# Pairing with an exposed strand on the SRPX HYR domain

An exposed beta strand poses two chemical problems at once. Its backbone offers hydrogen bonds in a fixed geometry, while the side chains around it, here a mixture of hydrophobic, acidic and basic groups, each need a suitable neighbor. The target in this case was the HYR domain of human sushi repeat-containing protein SRPX, and the binder was a 93-residue miniprotein.

Target sequence: MEPPRIKCPSVKERIAEPNKLTVRVSWETPEGRDTADGILTDVILKGLPPGSNFPEGDHKIQYTVYDRAENKGTCKFRVKVRV

Starting binder: GKSGKKYRLNVFVKGRLIPYYFSTVKELKKILKKEVKLSDELIKRIIKEFKDLEKERAKAVVIRFKKDGERYALLIYLAKDEPYPSPKNILNN

A model of the two together, with the target as the first chain:
Amino acid sequence: MEPPRIKCPSVKERIAEPNKLTVRVSWETPEGRDTADGILTDVILKGLPPGSNFPEGDHKIQYTVYDRAENKGTCKFRVKVRV
Amino acid sequence: GKSGKKYRLNVFVKGRLIPYYFSTVKELKKILKKEVKLSDELIKRIIKEFKDLEKERAKAVVIRFKKDGERYALLIYLAKDEPYPSPKNILNN
Repeated sequence: MEPPRIKCPSVKERIAEPNKLTVRVSWETPEGRDTADGILTDVILKGLPPGSNFPEGDHKIQYTVYDRAENKGTCKFRVKVRV
Repeated sequence: GKSGKKYRLNVFVKGRLIPYYFSTVKELKKILKKEVKLSDELIKRIIKEFKDLEKERAKAVVIRFKKDGERYALLIYLAKDEPYPSPKNILNN
């Protein structure tokens, strides 16, 4: 059985405005895709959620989906903020 | 908020937020089963992902799913941290 697939968004590095210590960063939550089950919208995020205020740093974001057979698909990306 | 508890669980559904506080995996399982009324299969997945928060390998866990025709989002994070985005952002993003 092929595991489900999920594609993470690409988020460009952000630079905070001169008097700010954080940047508000958002993205569209990706969907999983599975040969047997089609589109998978039951998605698990580990990390700061979209729409959060991100402080300076390199923040890891991971998305995970499961199909009905309990196979796991994962993707990771980083939100980078410079202050 | 609820003093003495390490974590906060926010349940988002129909534009509403229902908060819970807990400190242990046993407490989390009880809330998910008794209050949120999730299947054992989904609870198992949530606990597995929660362990990365417990080990400080992630700052929050968000679980999006559909139950009884409604879209849910669960947000789990350290109770000492500041509140995360509104229900609209969590459910739609």

All structures and outcomes came from computational prediction and assessment of the interface, not from measurement.

At the start, the binder's third strand and the loop before it made backbone hydrogen bonds to target Val43, Leu45 and Gly47. Its second helix lay alongside, with Glu49 and Asp52 forming salt bridges to target Lys46. Each step changed the template, meaning the best design so far.

## Step 1: valine 61 to isoleucine

Relative to the starting template, changing valine 61 to isoleucine made the predicted interaction stronger. On the binder's third strand, valine had only grazed target Ile44, Leu45 and Lys46, whereas isoleucine rested against Lys46. The extra carbon probably gave a closer fit to the lysine's hydrocarbon stem. This design became the template.

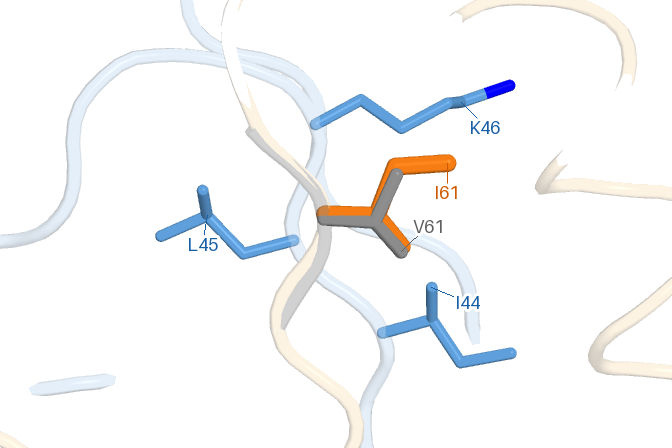
Valine 61 (gray) to isoleucine (orange), with target Ile44, Leu45 and Lys46 in blue. Only one of the repeated predictions is pictured each time, with dashes for its possible hydrogen bonds; the discussion ignores those that don't recur across predictions.

## Step 2: lysine 59 to valine

With lysine 59 changed to valine, engagement was predicted to be impaired. This loop position kept its contact with target Leu48 and added Gly47, but binder Ala58 left target Lys46 and binder Glu49 lost a salt bridge to target Lys72. The branched valine may have shifted the loop. The template kept lysine.

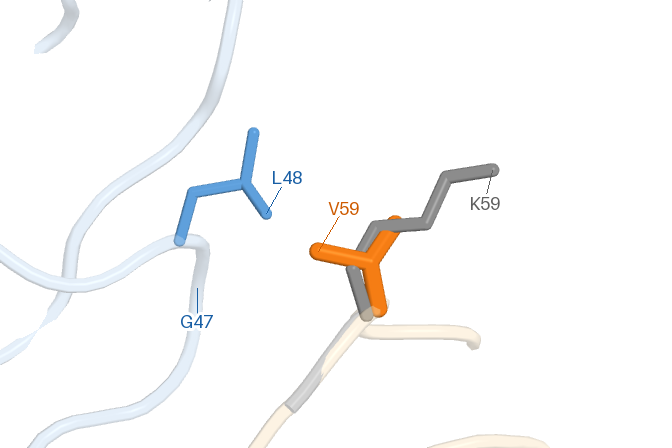
Lysine 59 to valine, beside target Gly47 and Leu48.

## Step 3: proline 85 to histidine

Taken alone, proline 85 to histidine appeared neutral for modelled binding. The loop proline had touched target Gly51; histidine instead hydrogen-bonded to target Asn53 and, through backbone, Ser52. Losses elsewhere, including binder Tyr84's contact with target Leu48, may have offset these bonds. The change was not retained.

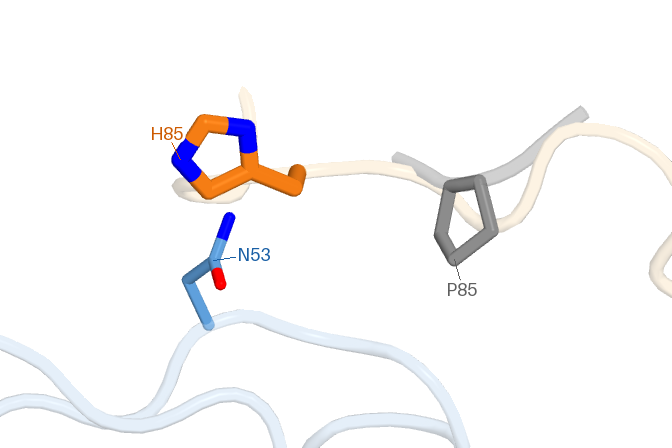
Proline 85 to histidine near target Asn53, with the old binder superimposed on the new pose.

## Step 4: arginine 64 to proline

Compared with the template, arginine 64 to proline weakened the computed interaction. Arginine had hydrogen-bonded to target Thr29 and paired its backbone with target Val43. Proline lay against target Asp42 and Val43 but made neither bond. Because it lacks an amide hydrogen, it probably interrupted the strand pairing. Arginine stayed.

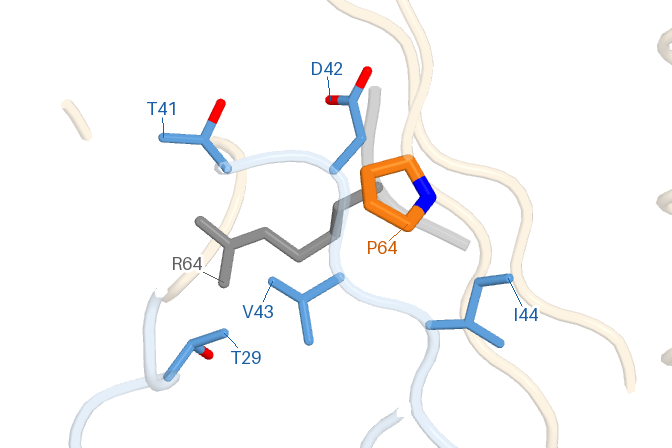
Arginine 64 to proline, with target Thr29 and Thr41 through Ile44.

## Step 5: glutamate 41 to lysine, leucine 42 to arginine, alanine 58 to phenylalanine

When the binder took on glutamate 41 to lysine, leucine 42 to arginine and alanine 58 to phenylalanine, its predicted engagement was enhanced. On the second helix, Lys41 formed a salt bridge with target Glu70, which the like-charged glutamate had only brushed. Arg42 paired with target Asp42, where leucine had made no lasting contact.

In the loop, alanine had touched only target Lys46, while phenylalanine also reached Lys60 and Gln62. Charge matching and wider packing were both plausible contributors, though this step could not separate them. All three changes entered the template.

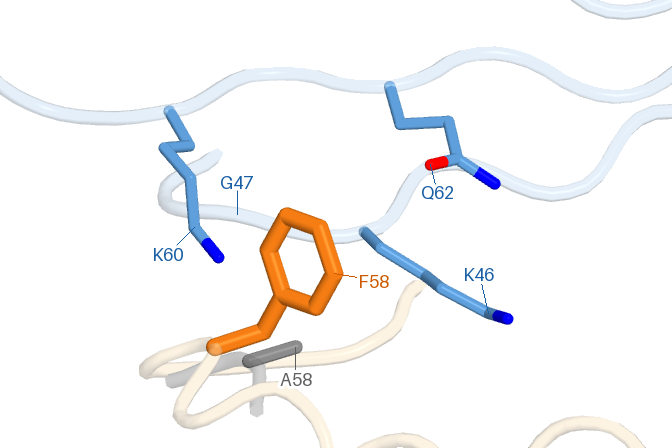
Alanine 58 to phenylalanine, among target Lys46, Gly47, Lys60 and Gln62.

## Step 6: lysine 41 to histidine

By itself, lysine 41 to histidine seemed to leave predicted binding about the same. Histidine still lay against target Glu70 and replaced the salt bridge with a hydrogen bond, suggesting that a full positive charge was unnecessary here. The template kept lysine.

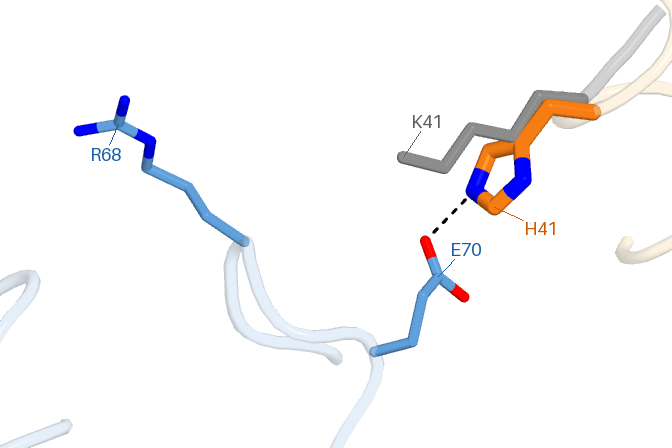
Lysine 41 to histidine, near target Arg68 and Glu70.

## Step 7: arginine 45 to serine

Against the template, arginine 45 to serine made the modelled interaction weaker. From the second helix, arginine had paired with target Asp42 and leaned on Ile44 and Tyr66. Serine, presumably too short, held no stable contact, and the salt bridges of binder Lys41 and Arg42 also disappeared. The change was dropped.

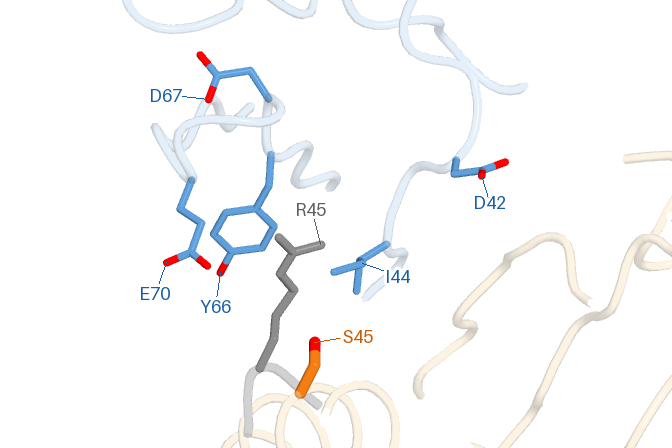
Arginine 45 to serine, with target Asp42, Ile44, Tyr66, Asp67 and Glu70.

## Step 8: phenylalanine 58 to glutamate

Once phenylalanine 58 was changed to glutamate, engagement was expected to suffer. The ring had covered target Lys46, Lys60 and Gln62, whereas glutamate scarcely reached the lysines despite its opposite charge. This patch apparently rewarded packing against their stems more than an added acid. Phenylalanine remained.

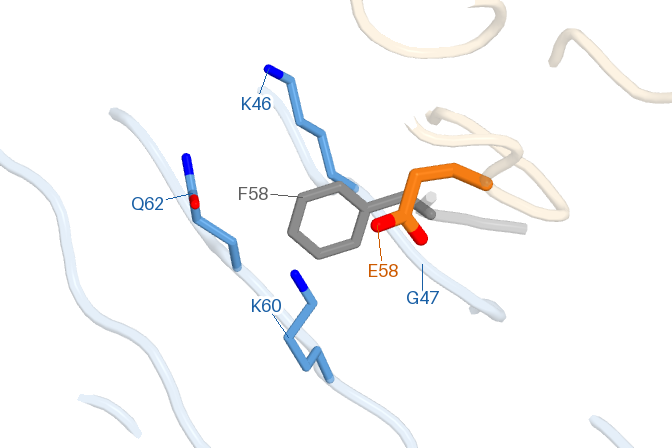
Phenylalanine 58 to glutamate, among target Lys46, Gly47, Lys60 and Gln62.

## Step 9: arginine 45 to phenylalanine, valine 62 to methionine

Together, arginine 45 to phenylalanine and valine 62 to methionine appeared neutral for computed binding. Phenylalanine gave up arginine's contacts but settled against target Glu70. Methionine preserved valine's backbone bond to target Leu45 and its packing with Leu45 and Pro49. Bulk at binder position 45 may have sufficed without charge, although methionine could have masked a loss. Neither change was kept.

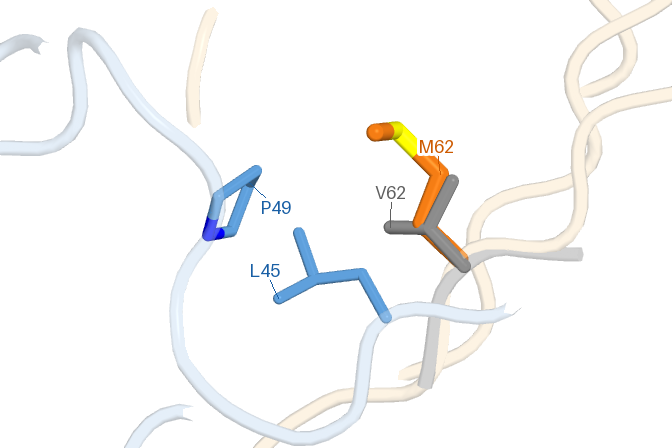
Valine 62 to methionine, beside target Leu45 and Pro49.

## Step 10: leucine 53 to tyrosine, arginine 57 to lysine

Relative to the template, leucine 53 to tyrosine with arginine 57 to lysine strengthened the predicted interaction. Neither original residue had a persistent target contact. Afterward, Tyr53 in the helix merely skimmed target Lys46, and Lys57 in the loop still had no partner, so direct contacts did not explain the gain. Nearby, binder Glu56 gained a salt bridge to target Lys60 and binder Glu49 packed against target Tyr66, perhaps reflecting a small adjustment of the helix. Both changes were carried forward.

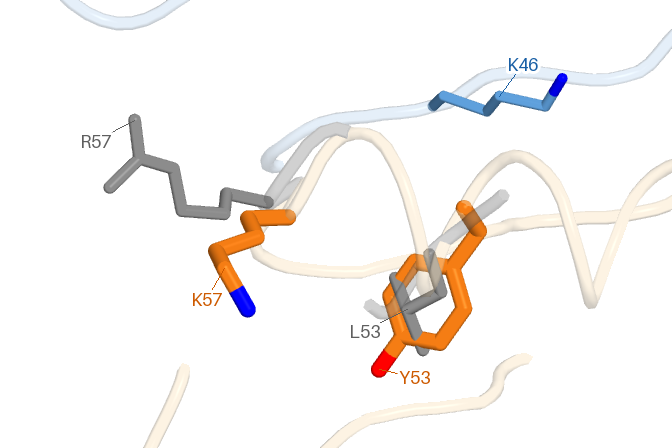
Leucine 53 to tyrosine and arginine 57 to lysine, with target Lys46.

## Step 11: leucine 17 to glutamate, arginine 64 to tyrosine, proline 85 to glycine

With leucine 17 changed to glutamate, arginine 64 to tyrosine and proline 85 to glycine, predicted engagement was preserved. Position 17, on the binder's second strand, stayed out of the interface. Tyrosine retained the backbone bond to target Val43 and added side-chain contact there. Glycine lost proline's contact with target Pro49, which binder Tyr84 took up, possibly in compensation. The template was unchanged.

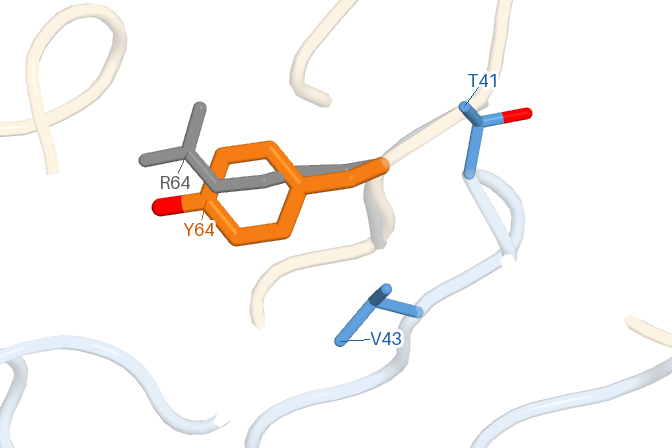
Arginine 64 to tyrosine, beside target Thr41 and Val43.

## Step 12: glutamate 56 to asparagine

On its own, glutamate 56 to asparagine appeared to make little difference to modelled binding. This residue at the end of the second helix lost its salt bridge to target Lys60 but kept a backbone hydrogen bond to it. The charge pair therefore seemed dispensable. Glutamate stayed in the template.

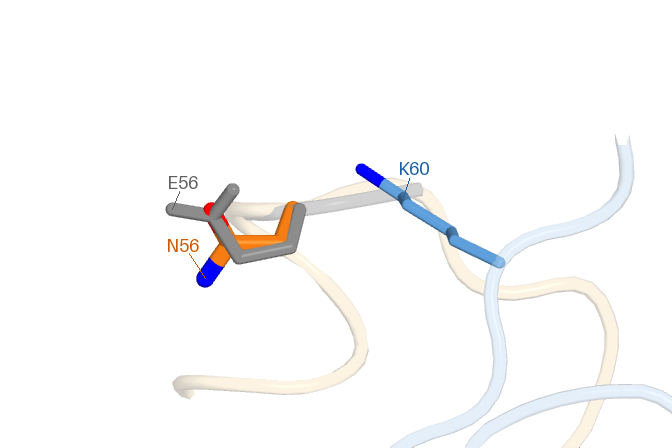
Glutamate 56 to asparagine, next to target Lys60.

## Step 13: phenylalanine 12 to tyrosine, arginine 42 to lysine, arginine 64 to glutamine

Changing phenylalanine 12 to tyrosine, arginine 42 to lysine and arginine 64 to glutamine made the computed interaction neither stronger nor weaker. Position 12, on the binder's first strand, had no regular target partner in either form. Lysine maintained the salt bridge to target Asp42 and glutamine the backbone bond to target Val43, which probably explained the tolerance. None was adopted.

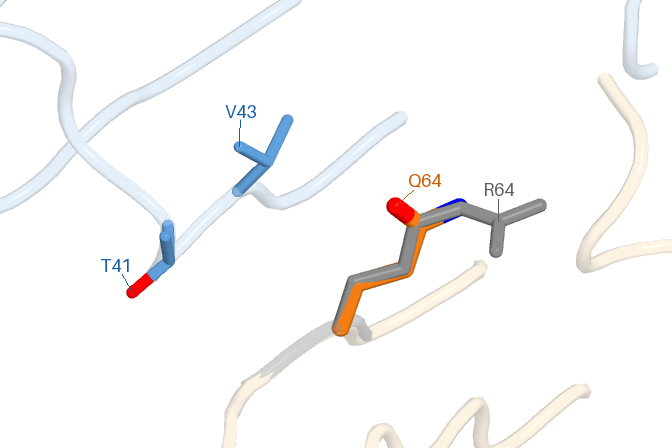
Arginine 64 to glutamine, beside target Thr41 and Val43.

## Step 14: arginine 64 to glutamine, tyrosine 77 to serine

When the binder took on arginine 64 to glutamine and tyrosine 77 to serine, engagement was predicted to hold steady. Glutamine kept the backbone pairing with target Val43 and also rested against it. Neither residue at position 77, on the binder's fourth strand, engaged the target consistently. The template stood.

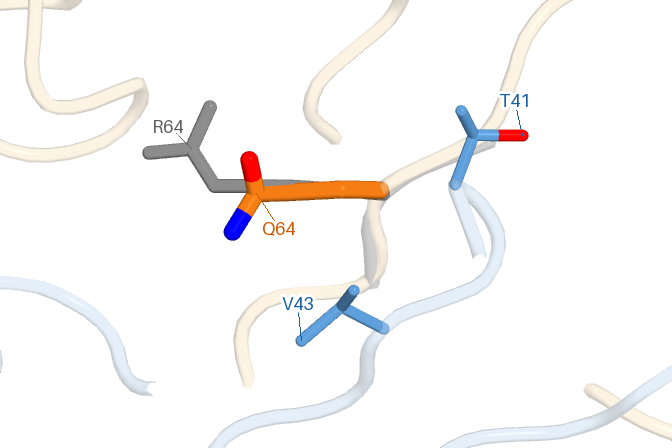
Arginine 64 to glutamine, with target Thr41 and Val43.

## The resulting design

The best design was the template from step 10, whose predicted binding was far better than that of the start. It carried Lys41, Arg42, Tyr53, Lys57, Phe58 and Ile61, and its interface was modelled with confidence.

Final binder: GKSGKKYRLNVFVKGRLIPYYFSTVKELKKILKKEVKLSDKRIKRIIKEFKDYEKEKFKAIVIRFKKDGERYALLIYLAKDEPYPSPKNILNN

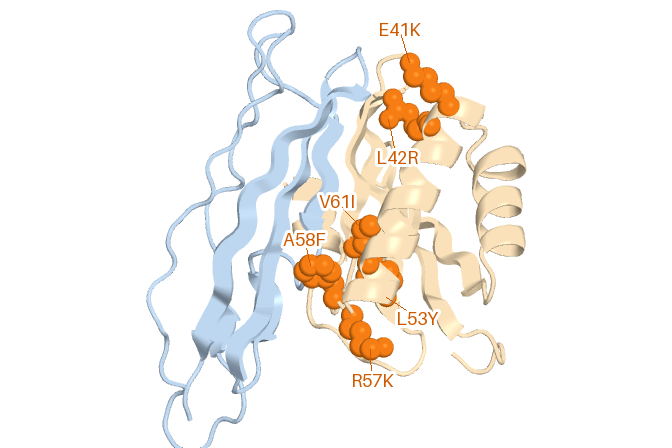
The final complex, with the target in pale blue, the binder in pale orange and the side chains that differ from the start as orange spheres.

## What the site asked of a binder

The predictions favored unbroken backbone pairing from binder positions 60, 62 and 64 to target Gly47, Leu45 and Val43. Around target Lys46, they favored hydrophobic packing from isoleucine at binder position 61 and phenylalanine at 58. Binder Glu49 and Asp52 paired with that lysine's charge, though neither was varied.

Facing target Asp42 and Glu70, the preferred designs had a basic or hydrogen-bonding side chain at binder position 41, a basic one at 42 and a large one at 45. Positions 56 and 85 were permissive, as was 64 provided its backbone bond survived. The changes to avoid, by these predictions, were proline at 64, serine at 45, glutamate at 58 and valine at 59.